# Editing a minibinder against an Activator of Hsp90 ATPase 1 family protein

A phenylalanine on a helix, with a tyrosine and a histidine close by, marks the binding site on this target, an Activator of Hsp90 ATPase 1 family protein from Actinomycetes. The binder is a 79-residue miniprotein. All structures and outcomes here are computed, with each verdict resting on a prediction and none on an experiment.

Target sequence: MTEQGSSIVQDFEQSPERVFEAVTAVRGWWSKNITGGTAAAGDEFEYDVPGGVHHCRIRVVEVVPNQLVTWLVLDNTFNFVEDQEEWNDTEIRFEISRRDDGRTELRFTHVGLVPEFECYDICHQSWGFYVGHSLRKLITTGQGLPNEVTDGVDVIGGRVEAFAG

Starting binder: GDEEFLEVLYEMLKEQYGDYDDEEIEEFFDENVDKFLELRRLLEENGIDPKEIFAELLKNFNPGDLGPMIIVVLKALKR

Backbone model:
Amino acid sequence: MTEQGSSIVQDFEQSPERVFEAVTAVRGWWSKNITGGTAAAGDEFEYDVPGGVHHCRIRVVEVVPNQLVTWLVLDNTFNFVEDQEEWNDTEIRFEISRRDDGRTELRFTHVGLVPEFECYDICHQSWGFYVGHSLRKLITTGQGLPNEVTDGVDVIGGRVEAFAG
Amino acid sequence: GDEEFLEVLYEMLKEQYGDYDDEEIEEFFDENVDKFLELRRLLEENGIDPKEIFAELLKNFNPGDLGPMIIVVLKALKR
């Protein structure tokens, strides 16, 4: 049974093994700033965008080699919505299977991230980029587009505060 | 007006995100037009050159991060 949530389905010429390897190499497609373990059941990792924009702590709760990776969101904060904890206790699933035509299917689902959430449109769009584009590029070319979070948050904040202030 | 600003912004997106397919840039742009226009309006109301702020946003952030950052800037302008 497919549970409700933000989802993205993609097909690849690459093998399930190649897709699985890329999914677990989270620093290669989501953020270079991720700290912690990202590949084995029981690992915990943190994603952080400086300035308090987004911080989350995630546990890898299930790994079936070449078939399934499941994350549980333990803690989350956003500074761009009023309900900062909407991600808490949601699951993120990467389901990998071989199609009848020989292609590999990757089904990404952020289970519990539903359209009623304040953050839904932004988060769904962000996953569209990171899962739909960055991860795909990592799988197909070996090079993803993870963010490289820098002082840009402070620079932009300083310019806005100077005028607003 | 709005059309002229959006044309300039679209060119900035294509220049800064040159590694992305044109269709991906266009889809991203279309999905965010309302946010772009709201930010532009508030920046102008506060005497801030919108092109300057958008240039900094695009220089520092991937398309996947721009939504949150635009809202952060919008909140700062409304305080």

Each step edits the reference, meaning the best design so far, and is compared with it. Edited residues always belong to the binder.

## Step 1: Gly64Leu and Asp65Tyr

Q: What happens with Gly64Leu and Asp65Tyr, where a loop enters helix 4?

A: The prediction is a large loss. In the reference, Gly64's backbone hydrogen-bonds to the target's Ser126, and Asp65 to the target's Tyr130 and Asn147. The edited binder cannot be placed with confidence. Bulky side chains may crowd this polar junction, though neither edit can be blamed individually.

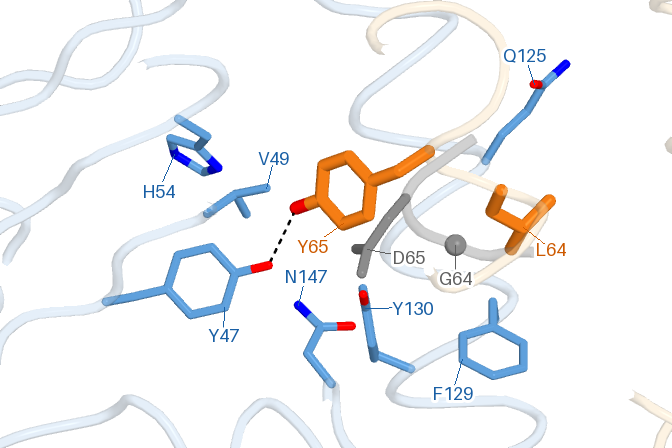
Gly64Leu and Asp65Tyr near the target's Phe129, Tyr130 and Asn147, with old side chains in gray, new ones in orange and target residues in blue. The close-ups each come from a single predicted structure, whose polar contacts are dashed; only those that persist from model to model count as bonds in the text.

## Step 2: Ile53Thr

Q: How does Ile53Thr in helix 3 fare?

A: It comes out about level in the prediction. Ile53 leans against the target's Arg159, while the smaller, more polar threonine finds no lasting partner. That contact seems dispensable, and the reference stays.

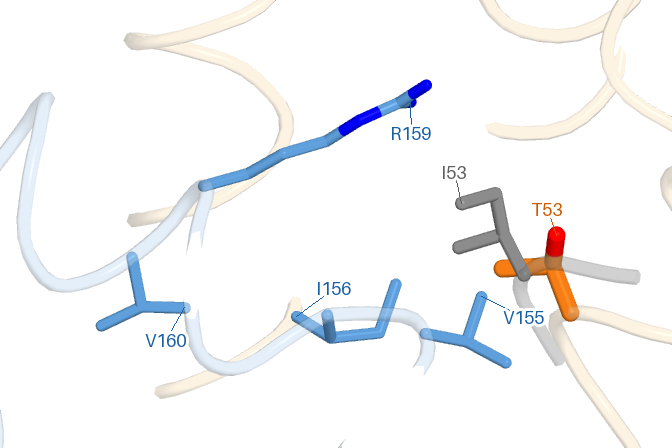
Ile53Thr with the target's Ile156, Arg159 and Val160.

## Step 3: Glu56Asp

Q: What does Glu56Asp, also in helix 3, do?

A: Little change is expected, so it is not kept. Although shorter, aspartate preserves both the salt bridge to the target's Arg159 and the contact with its Ile156. The binder's Phe61 slips off the target's Gly152 at no apparent cost.

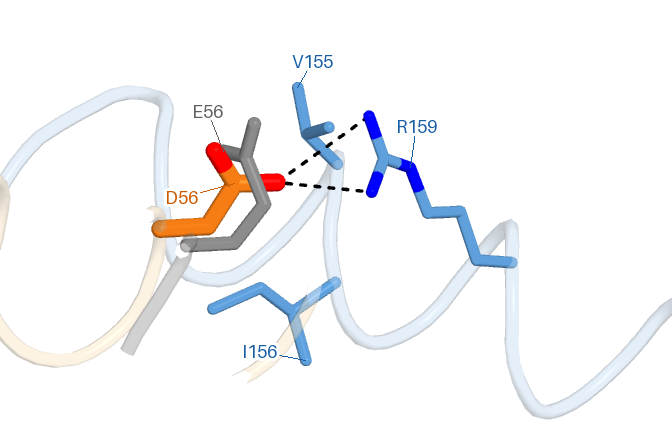
Glu56Asp with the target's Val155, Ile156 and Arg159.

## Step 4: Lys75Arg

Q: Does Lys75Arg in helix 4 make a difference?

A: The prediction is essentially a tie. Lys75 hydrogen-bonds to the backbone of the target's Asn79. Arginine keeps that bond, adds a backbone bond and side-chain contact with the target's Phe80, and forms a salt bridge with its Glu118. Exposed polar contacts compete with water, which may explain why they add so little. Lysine stays.

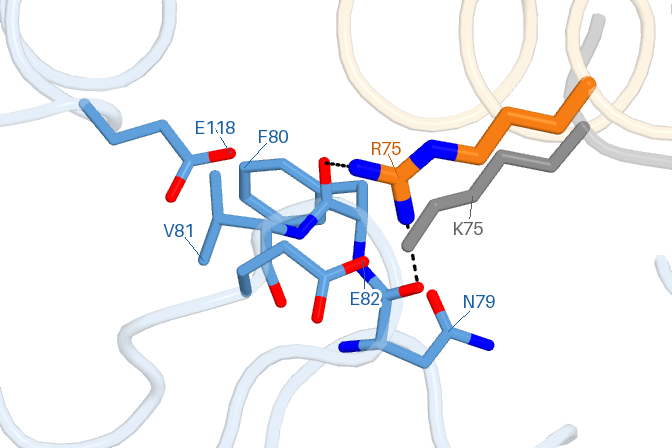
Lys75Arg with the target's Asn79, Phe80 and Glu118.

## Step 5: Pro63Val and Arg79His

Q: What follows from Pro63Val and Arg79His?

A: The pair is expected to hurt, and no reliable binding arrangement emerges. The binder's Pro63 rests on the target's Phe129, whereas its terminal Arg79 has no steady partner. Losing proline's rigidity in the loop is a plausible cause, but the edits are not separated.

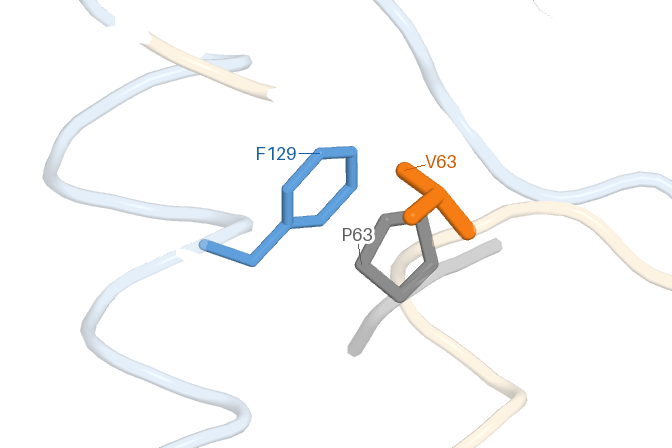
Pro63Val beside the target's Phe129.

## Step 6: Leu77Gln

Q: What is the effect of Leu77Gln, late in helix 4?

A: It is predicted to destabilize the complex. Leu77 makes a hydrophobic contact with the target's Val160, and with glutamine the binder's placement becomes uncertain. A polar amide probably suits this nonpolar spot poorly.

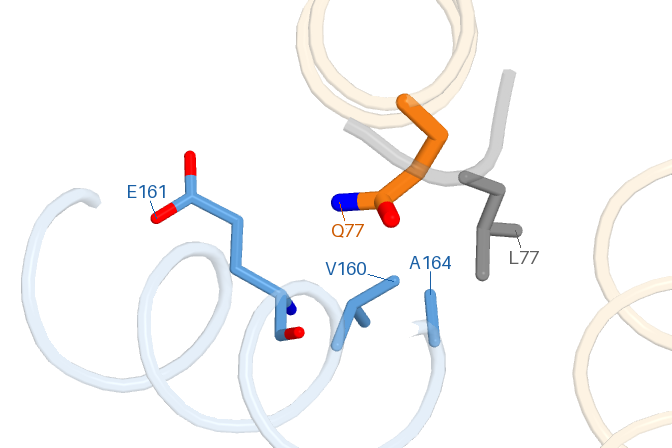
Leu77Gln with the target's Val160, Glu161 and Ala164.

## Step 7: Glu24Phe

Q: How does Glu24Phe in helix 2 turn out?

A: It comes out ahead in the prediction and becomes the reference. Glu24 touches the target's His133 and hydrogen-bonds to it. Phenylalanine gives up the bond but lies against both His133 and the target's Phe129, suggesting that covering these rings is worth more. Elsewhere, the binder's Phe61 leaves the target's Gly152.

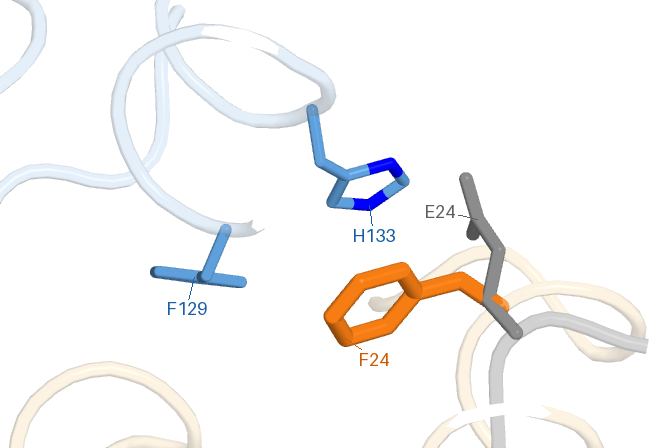
Glu24Phe with the target's Phe129 and His133.

## Step 8: Glu56Ala and Lys75Phe

Q: What happens when Glu56Ala accompanies Lys75Phe?

A: The design falls far behind in the prediction, with no trustworthy placement on the target. In the current reference, Glu56 touches the target's Ile156 and Lys75 hydrogen-bonds to the backbone of the target's Phe80. Alanine has little reach and a phenyl ring cannot donate that bond. Either could matter, as could removing the charges that steps 3 and 4 preserved.

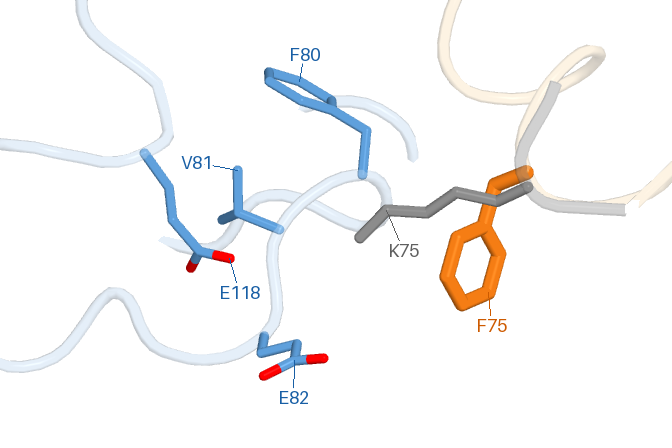
Lys75Phe with the target's Phe80, Glu82 and Glu118.

## Step 9: Pro68Ala

Q: What does Pro68Ala do within helix 4?

A: It brings a predicted gain and is carried forward. Pro68 contacts the target's Phe80 and Ile122, while alanine retains only Phe80. The binder's Met69 gains the target's Val153, but its Ile71 and Val73 lose the target's Ile122 and Val160, respectively. These contacts do not explain the gain. Alanine, a good helix former, may let the helix settle more comfortably.

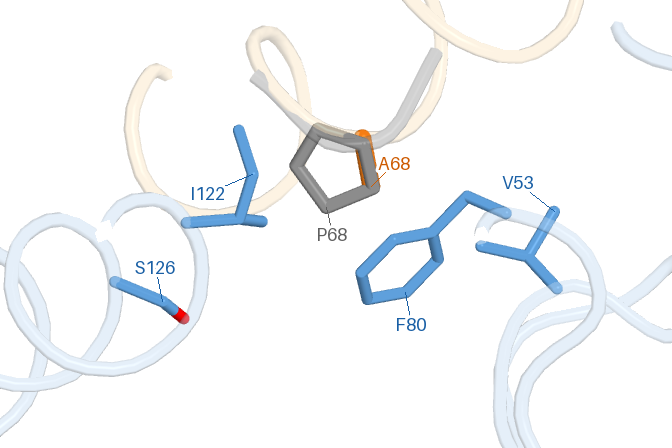
Pro68Ala with the target's Val53, Phe80 and Ile122.

## Step 10: Phe61Trp and Lys75Pro

Q: How do Phe61Trp in the loop and Lys75Pro in helix 4 fare?

A: Together they are predicted to destabilize the complex severely and are discarded. Tryptophan keeps Phe61's contact with the target's Val153 and also reaches its Val49. Proline loses Lys75's side-chain contact and backbone hydrogen bond with the target's Phe80. A helix-breaking proline is the natural suspect, but tryptophan is not tested alone.

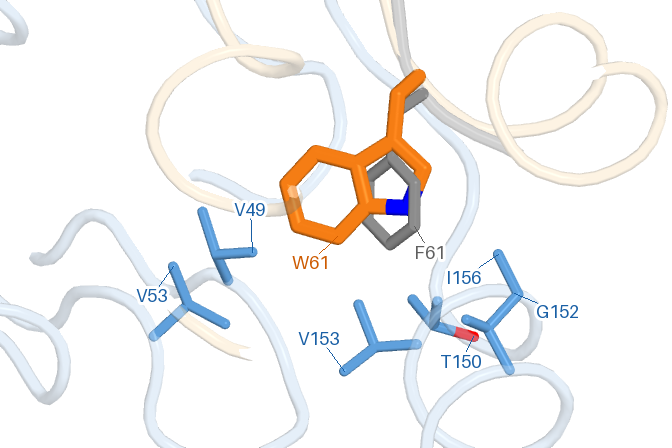
Phe61Trp with the target's Val49, Val53 and Val153.

## Step 11: Pro63Phe and Gly64Val

Q: What comes of the loop edits Pro63Phe and Gly64Val?

A: They are expected to hurt badly. Pro63 sits against the target's Phe129 and Gly64 bonds through its backbone to the target's Ser126, but the variant has no dependable fit. Proline and glycine favor unusual backbone shapes, which the replacements may be unable to reproduce.

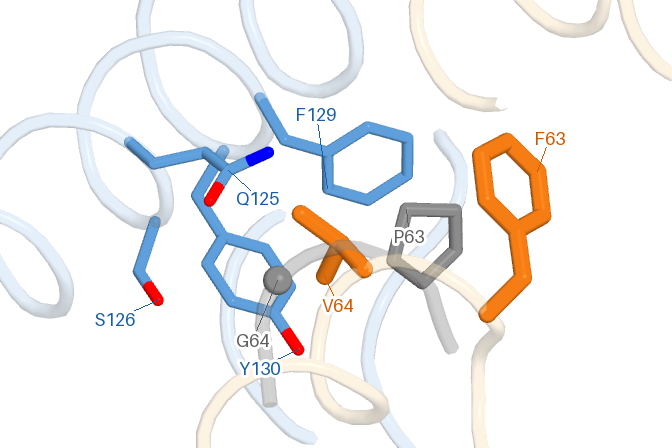
Pro63Phe and Gly64Val with the target's Ser126, Phe129 and Tyr130.

## Step 12: Ile71Ser and Leu77Met

Q: What is the result of Ile71Ser and Leu77Met in helix 4?

A: The result is a predicted loss. Ile71 nestles against the target's Phe80, whereas serine only grazes Phe80 and neighboring Ile122. Methionine does not maintain Leu77's contact with the target's Val160, and the binder's Lys75 loses its bond to the Phe80 backbone. Poorer hydrophobic coverage at either edited position could be responsible.

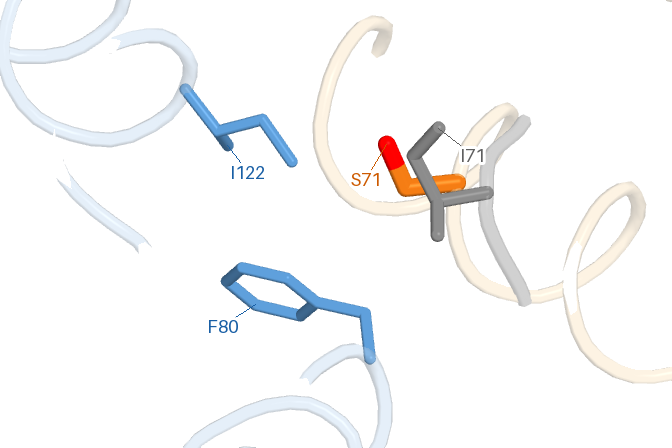
Ile71Ser with the target's Phe80 and Ile122.

## Step 13: Tyr20Arg

Q: How does Tyr20Arg, in the loop before helix 2, compare?

A: It comes out behind in the prediction. Tyr20 covers the target's Phe129 and Leu145, while arginine settles on nothing. The binder's Asp21 gains a hydrogen bond to the target's His133, evidently without making up the difference. A flexible, charged side chain seems ill suited to this nonpolar patch.

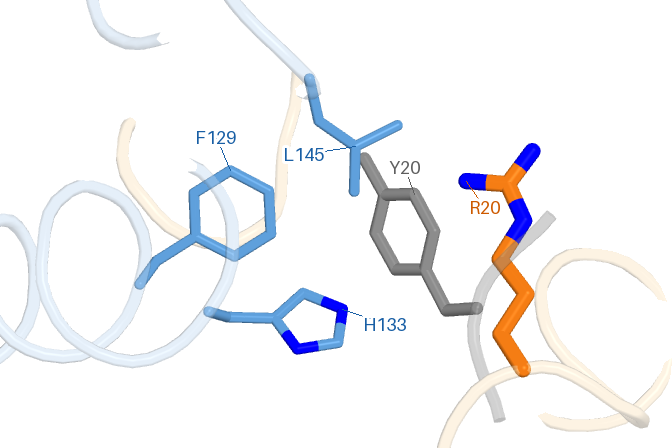
Tyr20Arg with the target's Phe129, His133 and Leu145.

## Step 14: Asn62Ala

Q: What does Asn62Ala change in the loop before helix 4?

A: It is expected to hurt. Asn62 touches the target's Phe129 and Tyr130, and hydrogen-bonds to Tyr130 and the backbone of the target's Leu145. Alanine keeps only the Phe129 contact. Since this is a lone edit, it suggests that the amide helps anchor the loop.

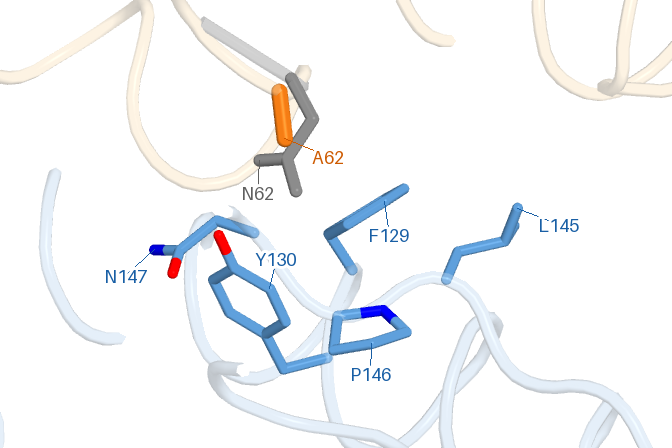
Asn62Ala with the target's Phe129, Tyr130 and Leu145.

## Step 15: Tyr20Val and Ile53Thr

Q: What happens when Tyr20Val is paired with Ile53Thr?

A: The pair is expected to help and becomes the reference. Valine keeps Tyr20's contact with the target's Phe129 and trades its Leu145 for His133. At binder position 53, contact shifts from the target's Arg159 to its Phe163. The binder's Asp21 and Phe24 gain the target's His133 and Gly128, respectively, while losses include Leu77's contact with the target's Val160.

Ile53Thr alone was neutral in step 2, hinting that compact, nonpolar valine lets its neighbors approach more closely. That step used an earlier reference, however, so the credit remains uncertain.

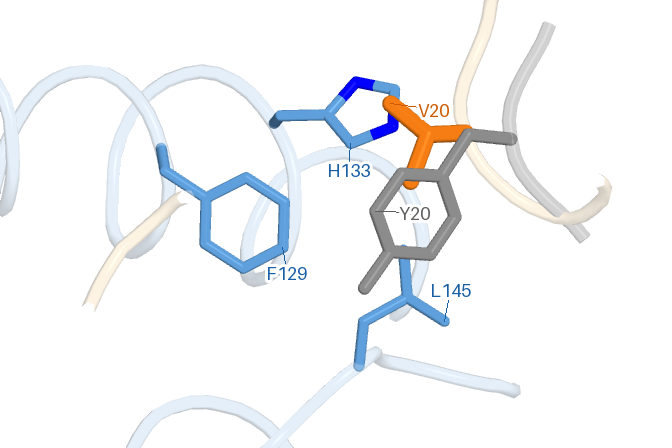
Tyr20Val with the target's Phe129, His133 and Leu145.

## Step 16: Pro63Met and Gly64Leu

Q: How do Pro63Met and Gly64Leu fare in the loop?

A: They produce a large predicted loss. Where Pro63 met the target's Phe129 and Gly64 bonded to its Ser126, no convincing arrangement remains. As in step 11, the loop may lack the room or backbone geometry for larger residues.

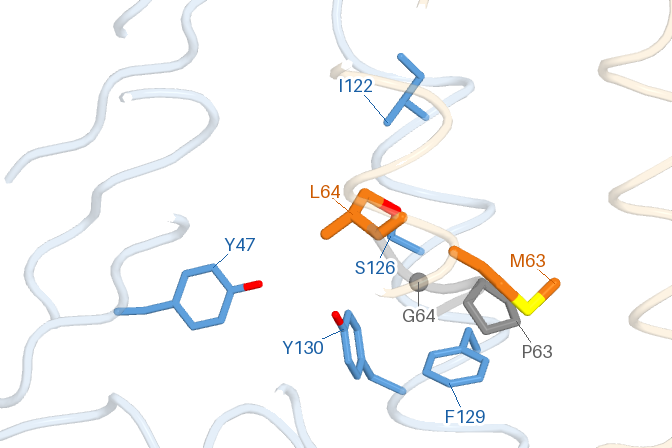
Pro63Met and Gly64Leu with the target's Ser126, Phe129 and Tyr130.

## Step 17: Asn60Lys and Gly67Leu

Q: What do Asn60Lys in helix 3 and Gly67Leu in helix 4 do?

A: The prediction hardly moves, and neither is kept. Asn60 touches the target's Gly152, whereas lysine meets its Val153 and forms a salt bridge with its Asp151. Leucine rests against the target's Ile122 and Gln125, which Gly67 only brushes. Losses may offset these additions: the binder's Phe28 leaves Gln125, its Glu31 no longer hydrogen-bonds there, and its Phe61 leaves the target's Ile156.

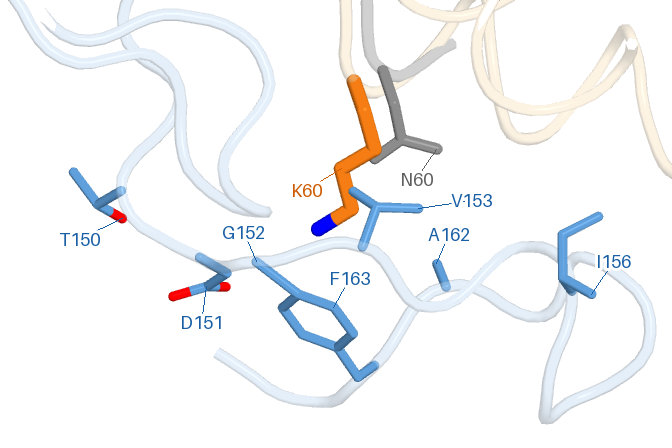
Asn60Lys and Gly67Leu with the target's Asp151, Val153 and Ile156.

## The resulting design

The best design is the reference from step 15, carrying Tyr20Val, Glu24Phe, Ile53Thr and Pro68Ala. It comes out far ahead of the start in the prediction, with a confidently modelled interface.

Final binder: GDEEFLEVLYEMLKEQYGDVDDEFIEEFFDENVDKFLELRRLLEENGIDPKETFAELLKNFNPGDLGAMIIVVLKALKR

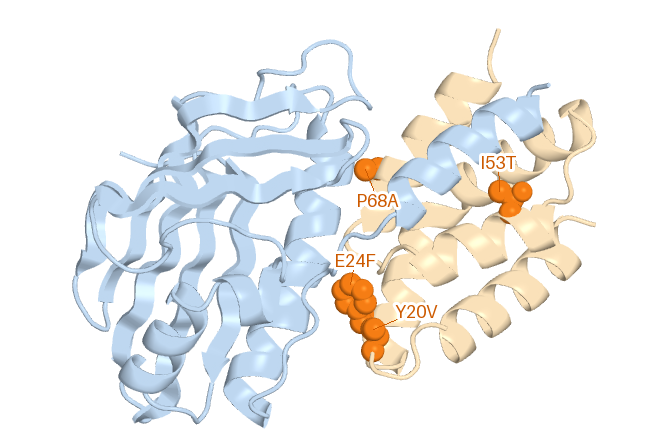
The whole final complex, with the target in pale blue, the binder in pale orange and side chains that differ from the start as orange spheres.

## What this target wants

The predictions favor nonpolar cover for the target's Phe129 and His133, supplied by phenylalanine at binder position 24 and valine at 20, where arginine does poorly.

They also favor preserving the binder's Asn62, Pro63, Gly64 and Asp65, which meet the target's Ser126, Phe129, Tyr130 and Asn147. Position 62 appears to need its hydrogen-bonding side chain. Larger replacements at 63 to 65 are best avoided, although all were tested in pairs of edits.

In the binder's helix 4, the favored residues are alanine at 68, hydrophobic isoleucine at 71 against the target's Phe80, and lysine or arginine at 75. Leucine is the safer choice at 77, even though its target contact fades in the final model. Proline within this helix is best avoided.

In the binder's helix 3, either acidic residue works at 56 opposite the target's Arg159, and 53 accepts isoleucine or threonine. Extra salt bridges at the edge of the site bring no clear predicted gain.